The target is a peptidyl-prolyl cis-trans isomerase from an FCB-group bacterium: MDIGKNLKNQKIEVVPEVLAQGIKDILDSNQTLLTEEQAQEVISALQQELMAKHQEMVEMQKEKNKKAGDEFLAENKKKAGVMTLPSGLQYKVLKMGTGAKPKATDKVTVHYKGTLIDGTEFDNSYTRGEPATFAVNQVIKGWTEALQLMPVGSKWIIYLPPDLAYGEQGAGQVIEPNSTLIFEVELIKIN
The starting nanobody, numbered sequentially along the chain: QVQLQESGGGLVQAGGSLRLSCTVSGRTMSTDPMGWFRQAAGKGREFVAAMYWSGSNTYHTDSVKGRFTISKDSAKNTMYLQMNSLKPEDTAVYYCAHSRDIIVTFSAEESYNWGQGTQVTVSS

Co-folded model of the target and the binder:
Amino acid sequence: MDIGKNLKNQKIEVVPEVLAQGIKDILDSNQTLLTEEQAQEVISALQQELMAKHQEMVEMQKEKNKKAGDEFLAENKKKAGVMTLPSGLQYKVLKMGTGAKPKATDKVTVHYKGTLIDGTEFDNSYTRGEPATFAVNQVIKGWTEALQLMPVGSKWIIYLPPDLAYGEQGAGQVIEPNSTLIFEVELIKIN
Amino acid sequence: QVQLQESGGGLVQAGGSLRLSCTVSGRTMSTDPMGWFRQAAGKGREFVAAMYWSGSNTYHTDSVKGRFTISKDSAKNTMYLQMNSLKPEDTAVYYCAHSRDIIVTFSAEESYNWGQGTQVTVSS
């Protein structure tokens, strides 16, 4: 009950039959009744082990993703049409618009698709069926920079190193620490 | 249409605790940024805490770190703010905030959808 919810919330894969067999084996070979204090100590130790495992996973993700992202961006900057800015932002123009460029305090309306460097899609306004609206200075740094360079009507691909995205913190489950992100951005209008 | 329904505010003595709830309807949640903001009388809204729906990472403003904890219950489509060790300066209207767009940052006051707010009053 509470243990099952905690395991699921921490996204630990548990085979229920294996867990139940482990409990039965302890009961069959040892004292069958635990004190409340002993039960709490076991729960606390399990929680500490799960936290340690989570931290280890985070450090492995940081190293893996940083290396993969750096390699991707180094190759990507060599491709035709890819521009690299001093910030490390890379972009490719698919369609250059003719309208004004947004200022940092403007609200804009866009369509976009976001993927990891392996092609895993994590957000897509087209599949939601409506464009997104937000202030240029209220999004991740790479978007704030790119939008101010894009004339209205533009469609760009932008490539964000982690420093211009979510850094070592990541974002939720899908954007791991030190992920490099790719966005296809269509700037529809300044609001 | 996304709708946010807040509850759990009230009057509490300094040092006390409250738990705020925000139930989300009208959307199947995925990676959405969600959070709590507060507005004291005569002041602008300020960020309190946030999380992305699909993960366990949480973010808190410095003044509430160690005292406030944001969490969620995915089965109930509900976000919580556990507020412990409350101080009079925590007195404010607390707002639940949501965006469909993961790229919206935690300081994105103009880019969130807002609940109606719930009053928290901490007496000395």
Every structure and binding outcome described here comes from a structure prediction model, not from a laboratory measurement.

Tell me plainly whether Y52F/G55T is predicted to help or harm the nanobody's binding.
Result: Harms, and by a large margin in the prediction, so the parent sequence stays as it is. Both residues sit in CDR2. In the parent, Y52 packs against the target's A171 and G172, while G55 only grazes G172 and Q173. With both substitutions in place, the model no longer settles on a reliable placement, so there are no new contacts to read. Threonine is bulkier than glycine and may crowd this spot, but the pair doesn't show which change matters.

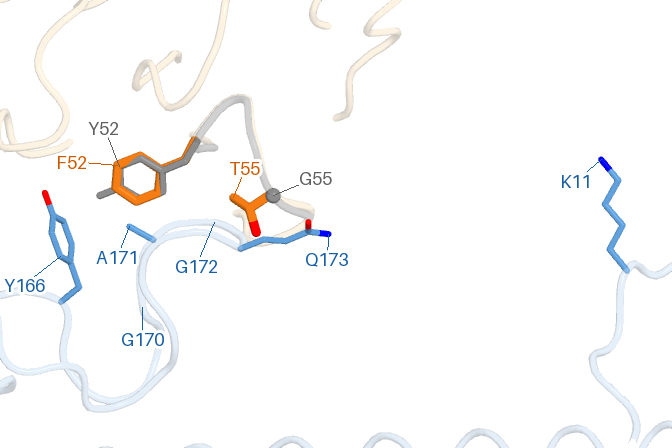
Y52F/G55T with the old side chains in gray, the new ones in orange and target residues including Y166, A171, G172 and Q173 in blue. Only one of the repeated predictions is pictured each time, with dashes for its possible hydrogen bonds; the description keeps to bonds found in a majority of the models.

Would Y52F/E109T be expected to disrupt binding to the target?
Result: No, it is predicted to enhance binding, and both substitutions carry forward. F52 keeps the parent's packing on A171 and G172 and adds the target's Y166. In CDR3, E109 had little contact with Q138; T109 now forms a hydrogen bond to Q138 through its backbone. Phenylalanine's fully nonpolar ring may suit the Y166 side of this pocket, though the two changes aren't separated. Since Y52F is accepted here, G55T becomes the likelier culprit in the previous mutant.

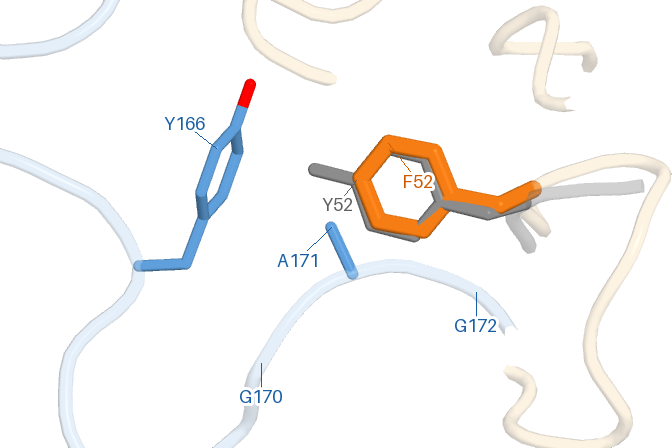
Y52F beside the target's Y166, G170, A171 and G172.

Does the T105L/S111D mutant outperform the parent sequence in predicted binding?
Result: No, they are predicted to perform about alike, and the parent is kept. Both residues are in CDR3. L105 keeps the backbone pairing with Q138 and adds packing on I140, but loses the threonine side chain's hydrogen bond to Q138's backbone. D111 gains a salt bridge with K107 and still bonds to A135's backbone, yet gives up S111's hydrogen bonds with Q138. The gains and losses may simply offset each other.

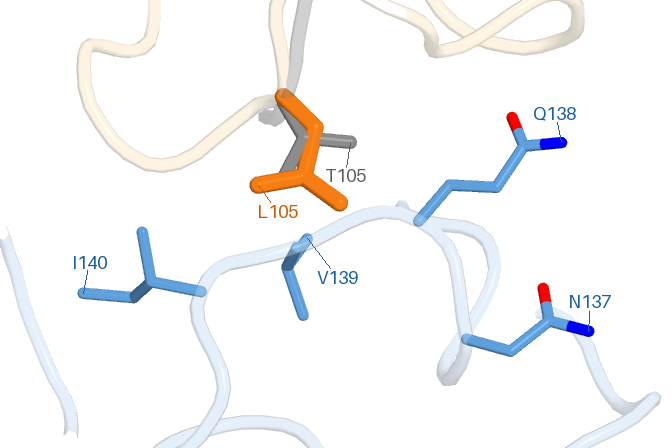
T105L beside the target's N137, Q138, V139 and I140.

Tell me whether the T31L/A108Q mutant is predicted to gain or lose affinity for the target.
Result: It is predicted to lose affinity, and neither substitution is kept. T31, in CDR1, lies at the edge of the interface near A171, G172 and V174; L31 packs on F122 instead. In CDR3, Q108 still packs on Q138, as A108 did. The losses are in CDR2, where F52 no longer packs on G172 and S54 drops its side-chain hydrogen bond to Q173's backbone. Perhaps the new leucine contact comes at the expense of that CDR2 fit, but the larger Q108 could also contribute.

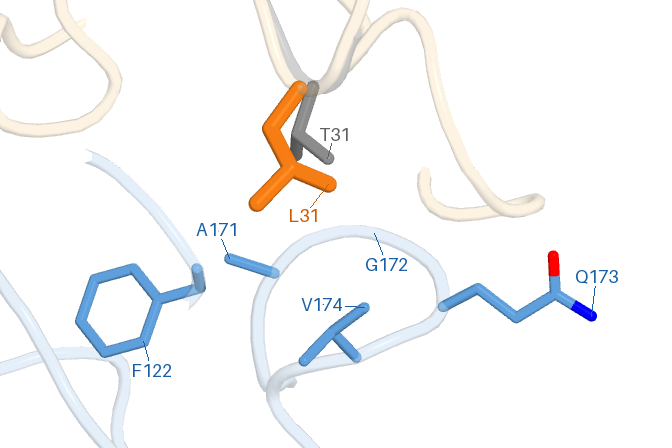
T31L with the target's F122, A171, G172, Q173 and V174.

Tell me plainly whether I103P/S111I is predicted to help or harm binding.
Result: Harms, with a large predicted drop, so the parent is unchanged. I103 is the greasy center of CDR3: it packs on F134, V139, I140, W143 and F183, and its backbone hydrogen bonds with I140 and Y166. S111 packs on F134 and hydrogen bonds with A135's backbone and Q138. The mutant has no dependable modelled placement. Proline is rigid and poorly suited to backbone hydrogen bonding, which may be the main problem, although S111I also removes a polar side chain.

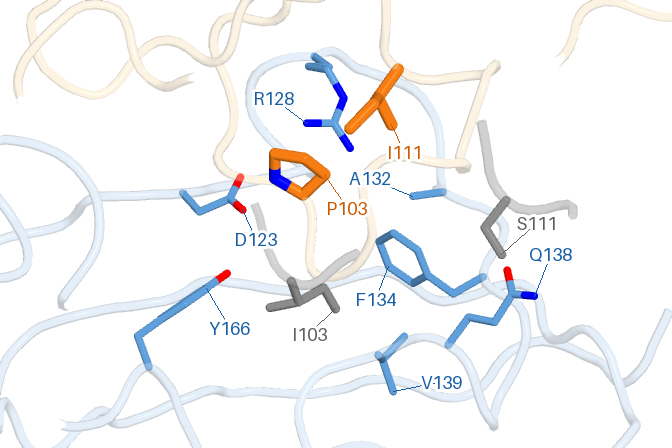
I103P/S111I near target residues including F134, Q138, V139 and Y166.

Would R100N/T105V be expected to disrupt binding to the target?
Result: No, it is predicted to enhance binding, and both substitutions join the parent. R100, in CDR3, has a salt bridge with the target's E130 but also sits close to R128, another positive charge. N100 gives up the salt bridge, packs on R128 and hydrogen bonds to it through its backbone. V105 keeps the backbone pairing with Q138, trades the threonine's side-chain hydrogen bond for packing on I140, and still touches V139. Relief from the clash of like charges is a plausible reason, but V105 may share the credit.

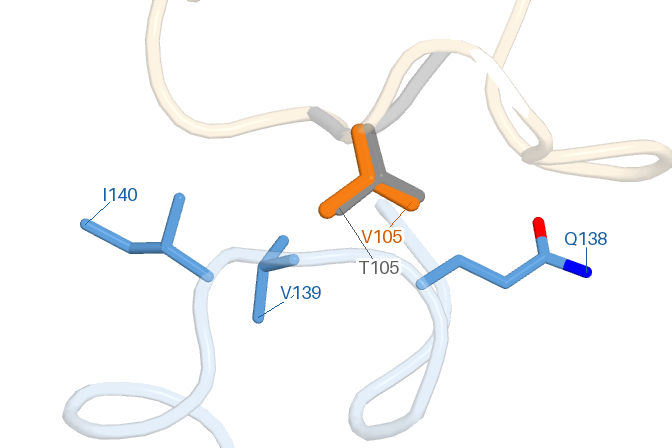
T105V beside the target's Q138, V139 and I140.

Does the S54M/D101E mutant outperform the parent sequence in predicted binding?
Result: No, it is predicted to underperform badly, and the parent stands. In CDR2, M54 loses the serine side chain's hydrogen bond to Q173's backbone and hardly meets the target. In CDR3, E101 keeps D101's hydrogen bond to Y112 and salt bridge with R128, but its packing moves from Y112 to A132. Next door, N100 loses its contacts with R128. Methionine cannot replace serine's hydrogen bond, which may explain part of the drop; the longer acid may explain some too.

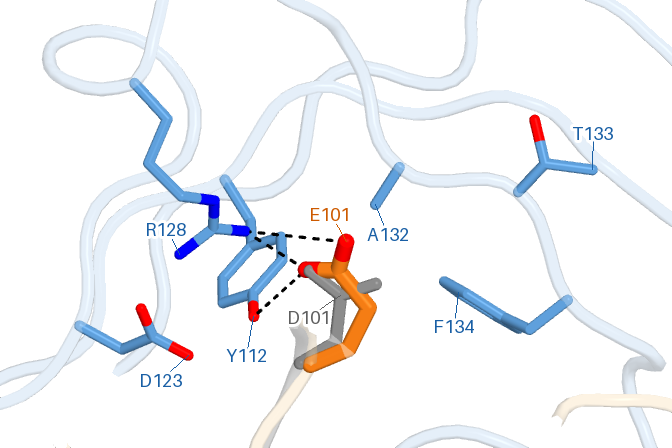
D101E with the target's Y112, D123, R128, A132, T133 and F134.

Tell me whether the R27Y/Y59F mutant is predicted to gain or lose affinity.
Result: It is predicted to lose a great deal of affinity, so both residues stay as they were. R27, in CDR1, sits near the target's R128, an apparently unfavorable pairing of like charges, and Y27 makes no lasting contact. In CDR2, F59 packs on Q169 just as Y59 did. T109 loses one of its hydrogen bonds to Q138. These modest changes don't account for so large a drop, and the contacts don't say which substitution is responsible.

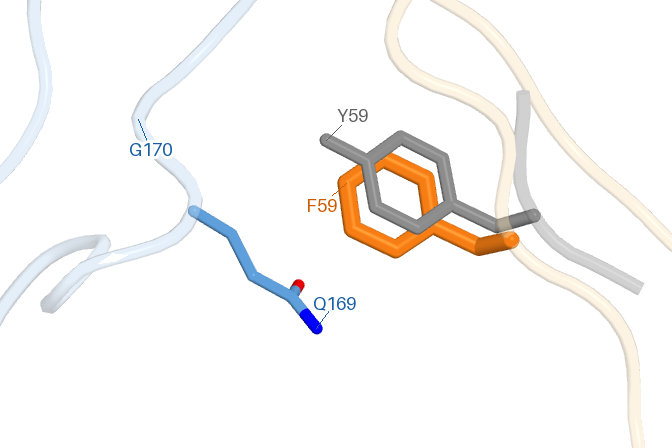
Y59F beside the target's Q169 and G170.

Tell me plainly whether N100S/S111N is predicted to help or harm binding.
Result: Harms, according to the prediction, and the parent is retained. Both residues are in CDR3. S100 preserves N100's packing on R128 and its backbone hydrogen bond there. N111 still packs on F134 and bonds to A135's backbone, and its side chain now reaches Q138's backbone, but the hydrogen bond from residue 111's own backbone to Q138 is gone. Asparagine's extra size may disturb a snug spot, though N100S can't be ruled out.

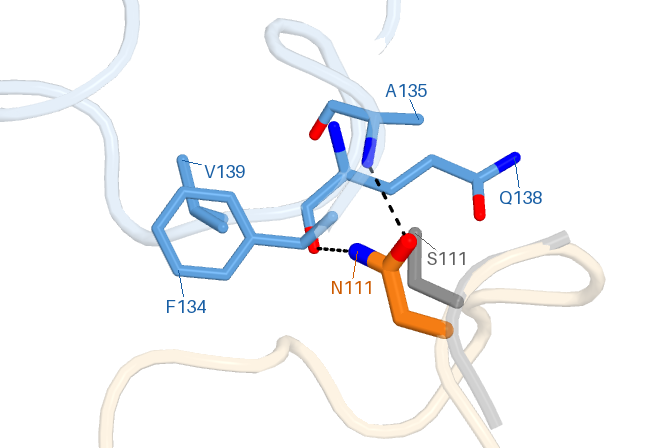
S111N beside the target's F134, A135, Q138 and V139.

Would D101L/V105L be expected to disrupt binding to the target?
Result: Yes, binding is predicted to be severely disrupted, and the parent goes on unchanged. In CDR3, L101 packs on Y112, A132 and F134 but loses D101's hydrogen bond to Y112 and salt bridge with R128. L105 keeps every contact V105 had, while neighboring V104 no longer packs on F134. The likeliest reason is that an uncharged leucine cannot pair with R128, though the swap at 105 was made at the same time.

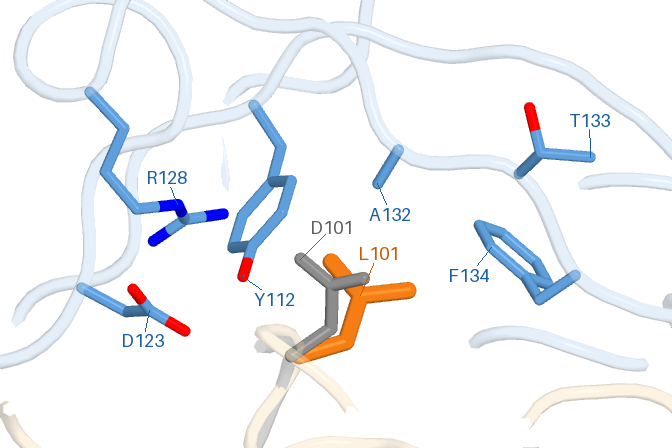
D101L with the target's Y112, D123, R128, A132, T133 and F134.

Does the S54I/Y59L mutant outperform the parent sequence in predicted binding?
Result: No, it is predicted to underperform, and neither CDR2 substitution is kept. I54 packs on Q173 but has lost the serine's hydrogen bond to that residue's backbone. L59 loses Y59's packing on Q169. N57 picks up contacts with A171 and G172, while T109's backbone hydrogen bond to Q138 disappears. Swapping a polar side chain for a greasy one at 54 may cost more than the new packing returns, but L59 is an equally open suspect.

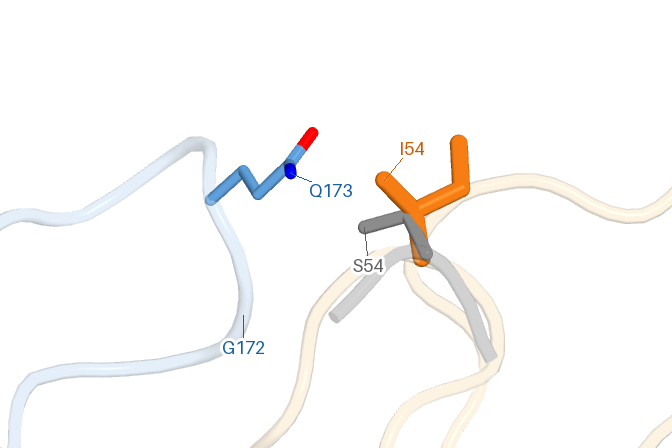
S54I beside the target's G172 and Q173.

Tell me whether the F52Y/V104G mutant is predicted to gain or lose affinity.
Result: It is predicted to lose affinity heavily, leaving the parent in place. The model moves the nanobody to a different part of the target: Y52 now packs on Q47 and M51, and G104 lies near N6 and Q10. In the parent, F52 packs on Y166, A171 and G172, and V104 on F134. The starting nanobody held the original site with Y52, so V104G is the stronger suspect, perhaps because glycine has no side chain to pack on F134.

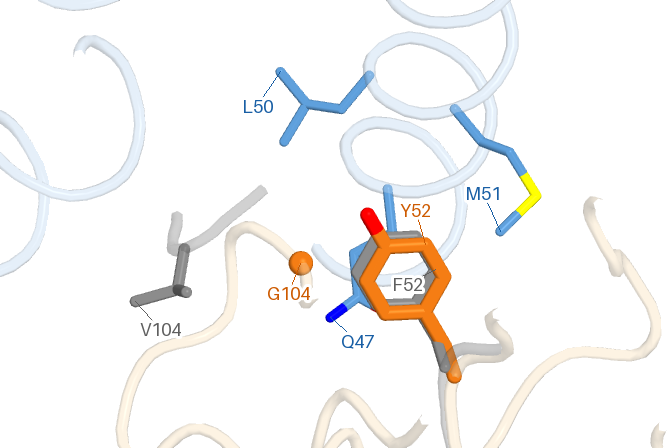
F52Y/V104G, with the old binder laid onto the new pose, near the target's Q47, L50 and M51.

Tell me plainly whether T109S/S111A is predicted to help or harm binding.
Result: Harms, with a large predicted loss, so the parent holds. In CDR3, T109 hydrogen bonds with Q138, and S111 packs on F134 while bonding with A135's backbone and Q138. The mutant yields no trustworthy modelled interface. T109S is a mild change that keeps the hydroxyl, whereas alanine at 111 cannot make serine's side-chain hydrogen bonds. That points toward S111A, without proving it.

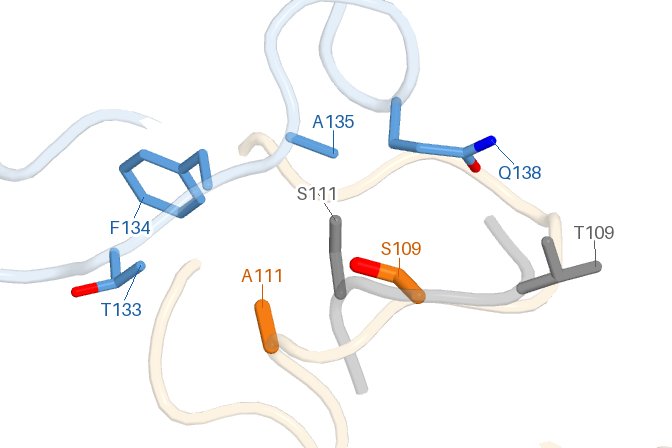
T109S/S111A near the target's T133, F134, A135 and Q138.

Would S54F/Y59F be expected to disrupt binding to the target?
Result: Yes, binding is predicted to be strongly disrupted, and the parent remains. Both residues are in CDR2, where S54 hydrogen bonds to Q173's backbone and Y59 packs on Q169. The model finds no convincing placement for the mutant. Phenylalanine at 54 is much larger than serine and cannot make its hydrogen bond, a likely handicap, but Y59F has now appeared in two poor pairs and may matter as well.

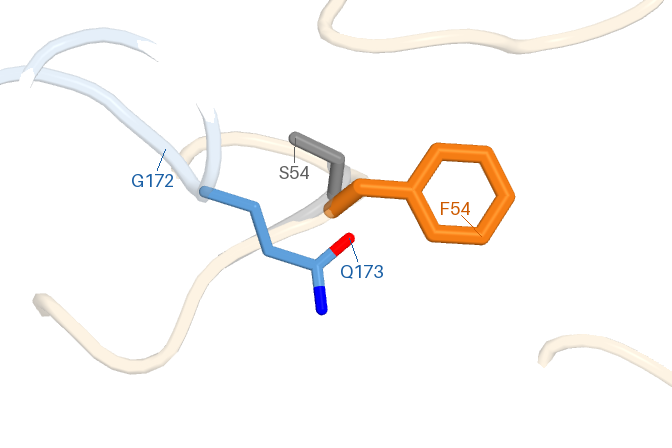
S54F, laid onto the earlier design's pose, beside the target's G172 and Q173.

Does the S54A/D101E mutant outperform the parent sequence in predicted binding?
Result: No, it is predicted to underperform by a wide margin, and the parent is kept. A54 removes the CDR2 serine's hydrogen bond to Q173's backbone with hardly any change in size. In CDR3, D101 bonds to Y112 and pairs with R128, and E101 retains the charge on a longer side chain. No reliable interface is modelled this time. The lost hydroxyl may contribute, but D101E is again part of the pair.

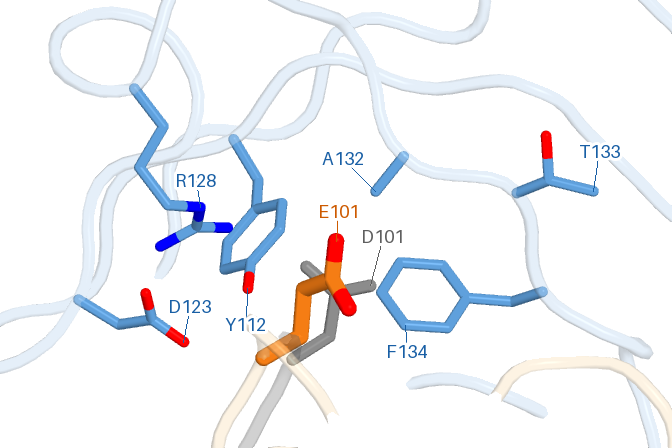
D101E with the target's Y112, D123, R128, A132, T133 and F134.

The best design overall is therefore the parent that carries Y52F, E109T, R100N and T105V, predicted to bind far better than the starting nanobody: QVQLQESGGGLVQAGGSLRLSCTVSGRTMSTDPMGWFRQAAGKGREFVAAMFWSGSNTYHTDSVKGRFTISKDSAKNTMYLQMNSLKPEDTAVYYCAHSNDIIVVFSATESYNWGQGTQVTVSS

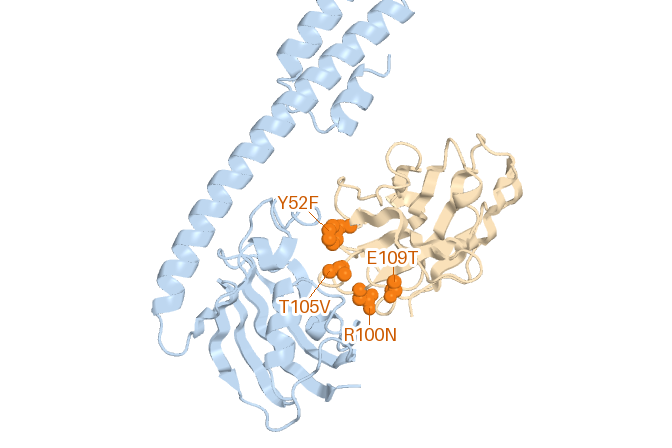
The whole final complex, with the target in pale blue, the nanobody in pale orange and the side chains that differ from the start as orange spheres.

What does this target want from a binder? The predictions favor a CDR3 with a nonpolar core. I103 fills the pocket formed by F134, V139, I140, W143 and F183, V104 covers F134, and V105 lies along Q138, V139 and I140. Proline at 103 and glycine at 104 both appear in badly failing pairs and are best avoided.

Around that core, polarity matters. Position 101 seems to need a short acid facing R128 and Y112: leucine and glutamate both come with large losses, though never alone. At 100, a neutral asparagine looks preferable to arginine beside R128. S111 appears to want a small polar side chain near A135 and Q138. Isoleucine, asparagine and alanine all coincide with losses, while aspartate came out even in an earlier parent. Threonine at 109 is a reasonable partner for Q138.

In CDR2, the predictions favor an aromatic residue at 52, probably phenylalanine, against Y166, A171 and G172. S54 is best left alone: methionine, isoleucine, phenylalanine and alanine each accompany a loss, and none can make serine's hydrogen bond to Q173's backbone. Y59 is also safest kept against Q169, and added bulk at G55 looks risky. Because every mutant changed two positions at once, these are leads to test one at a time, not settled rules.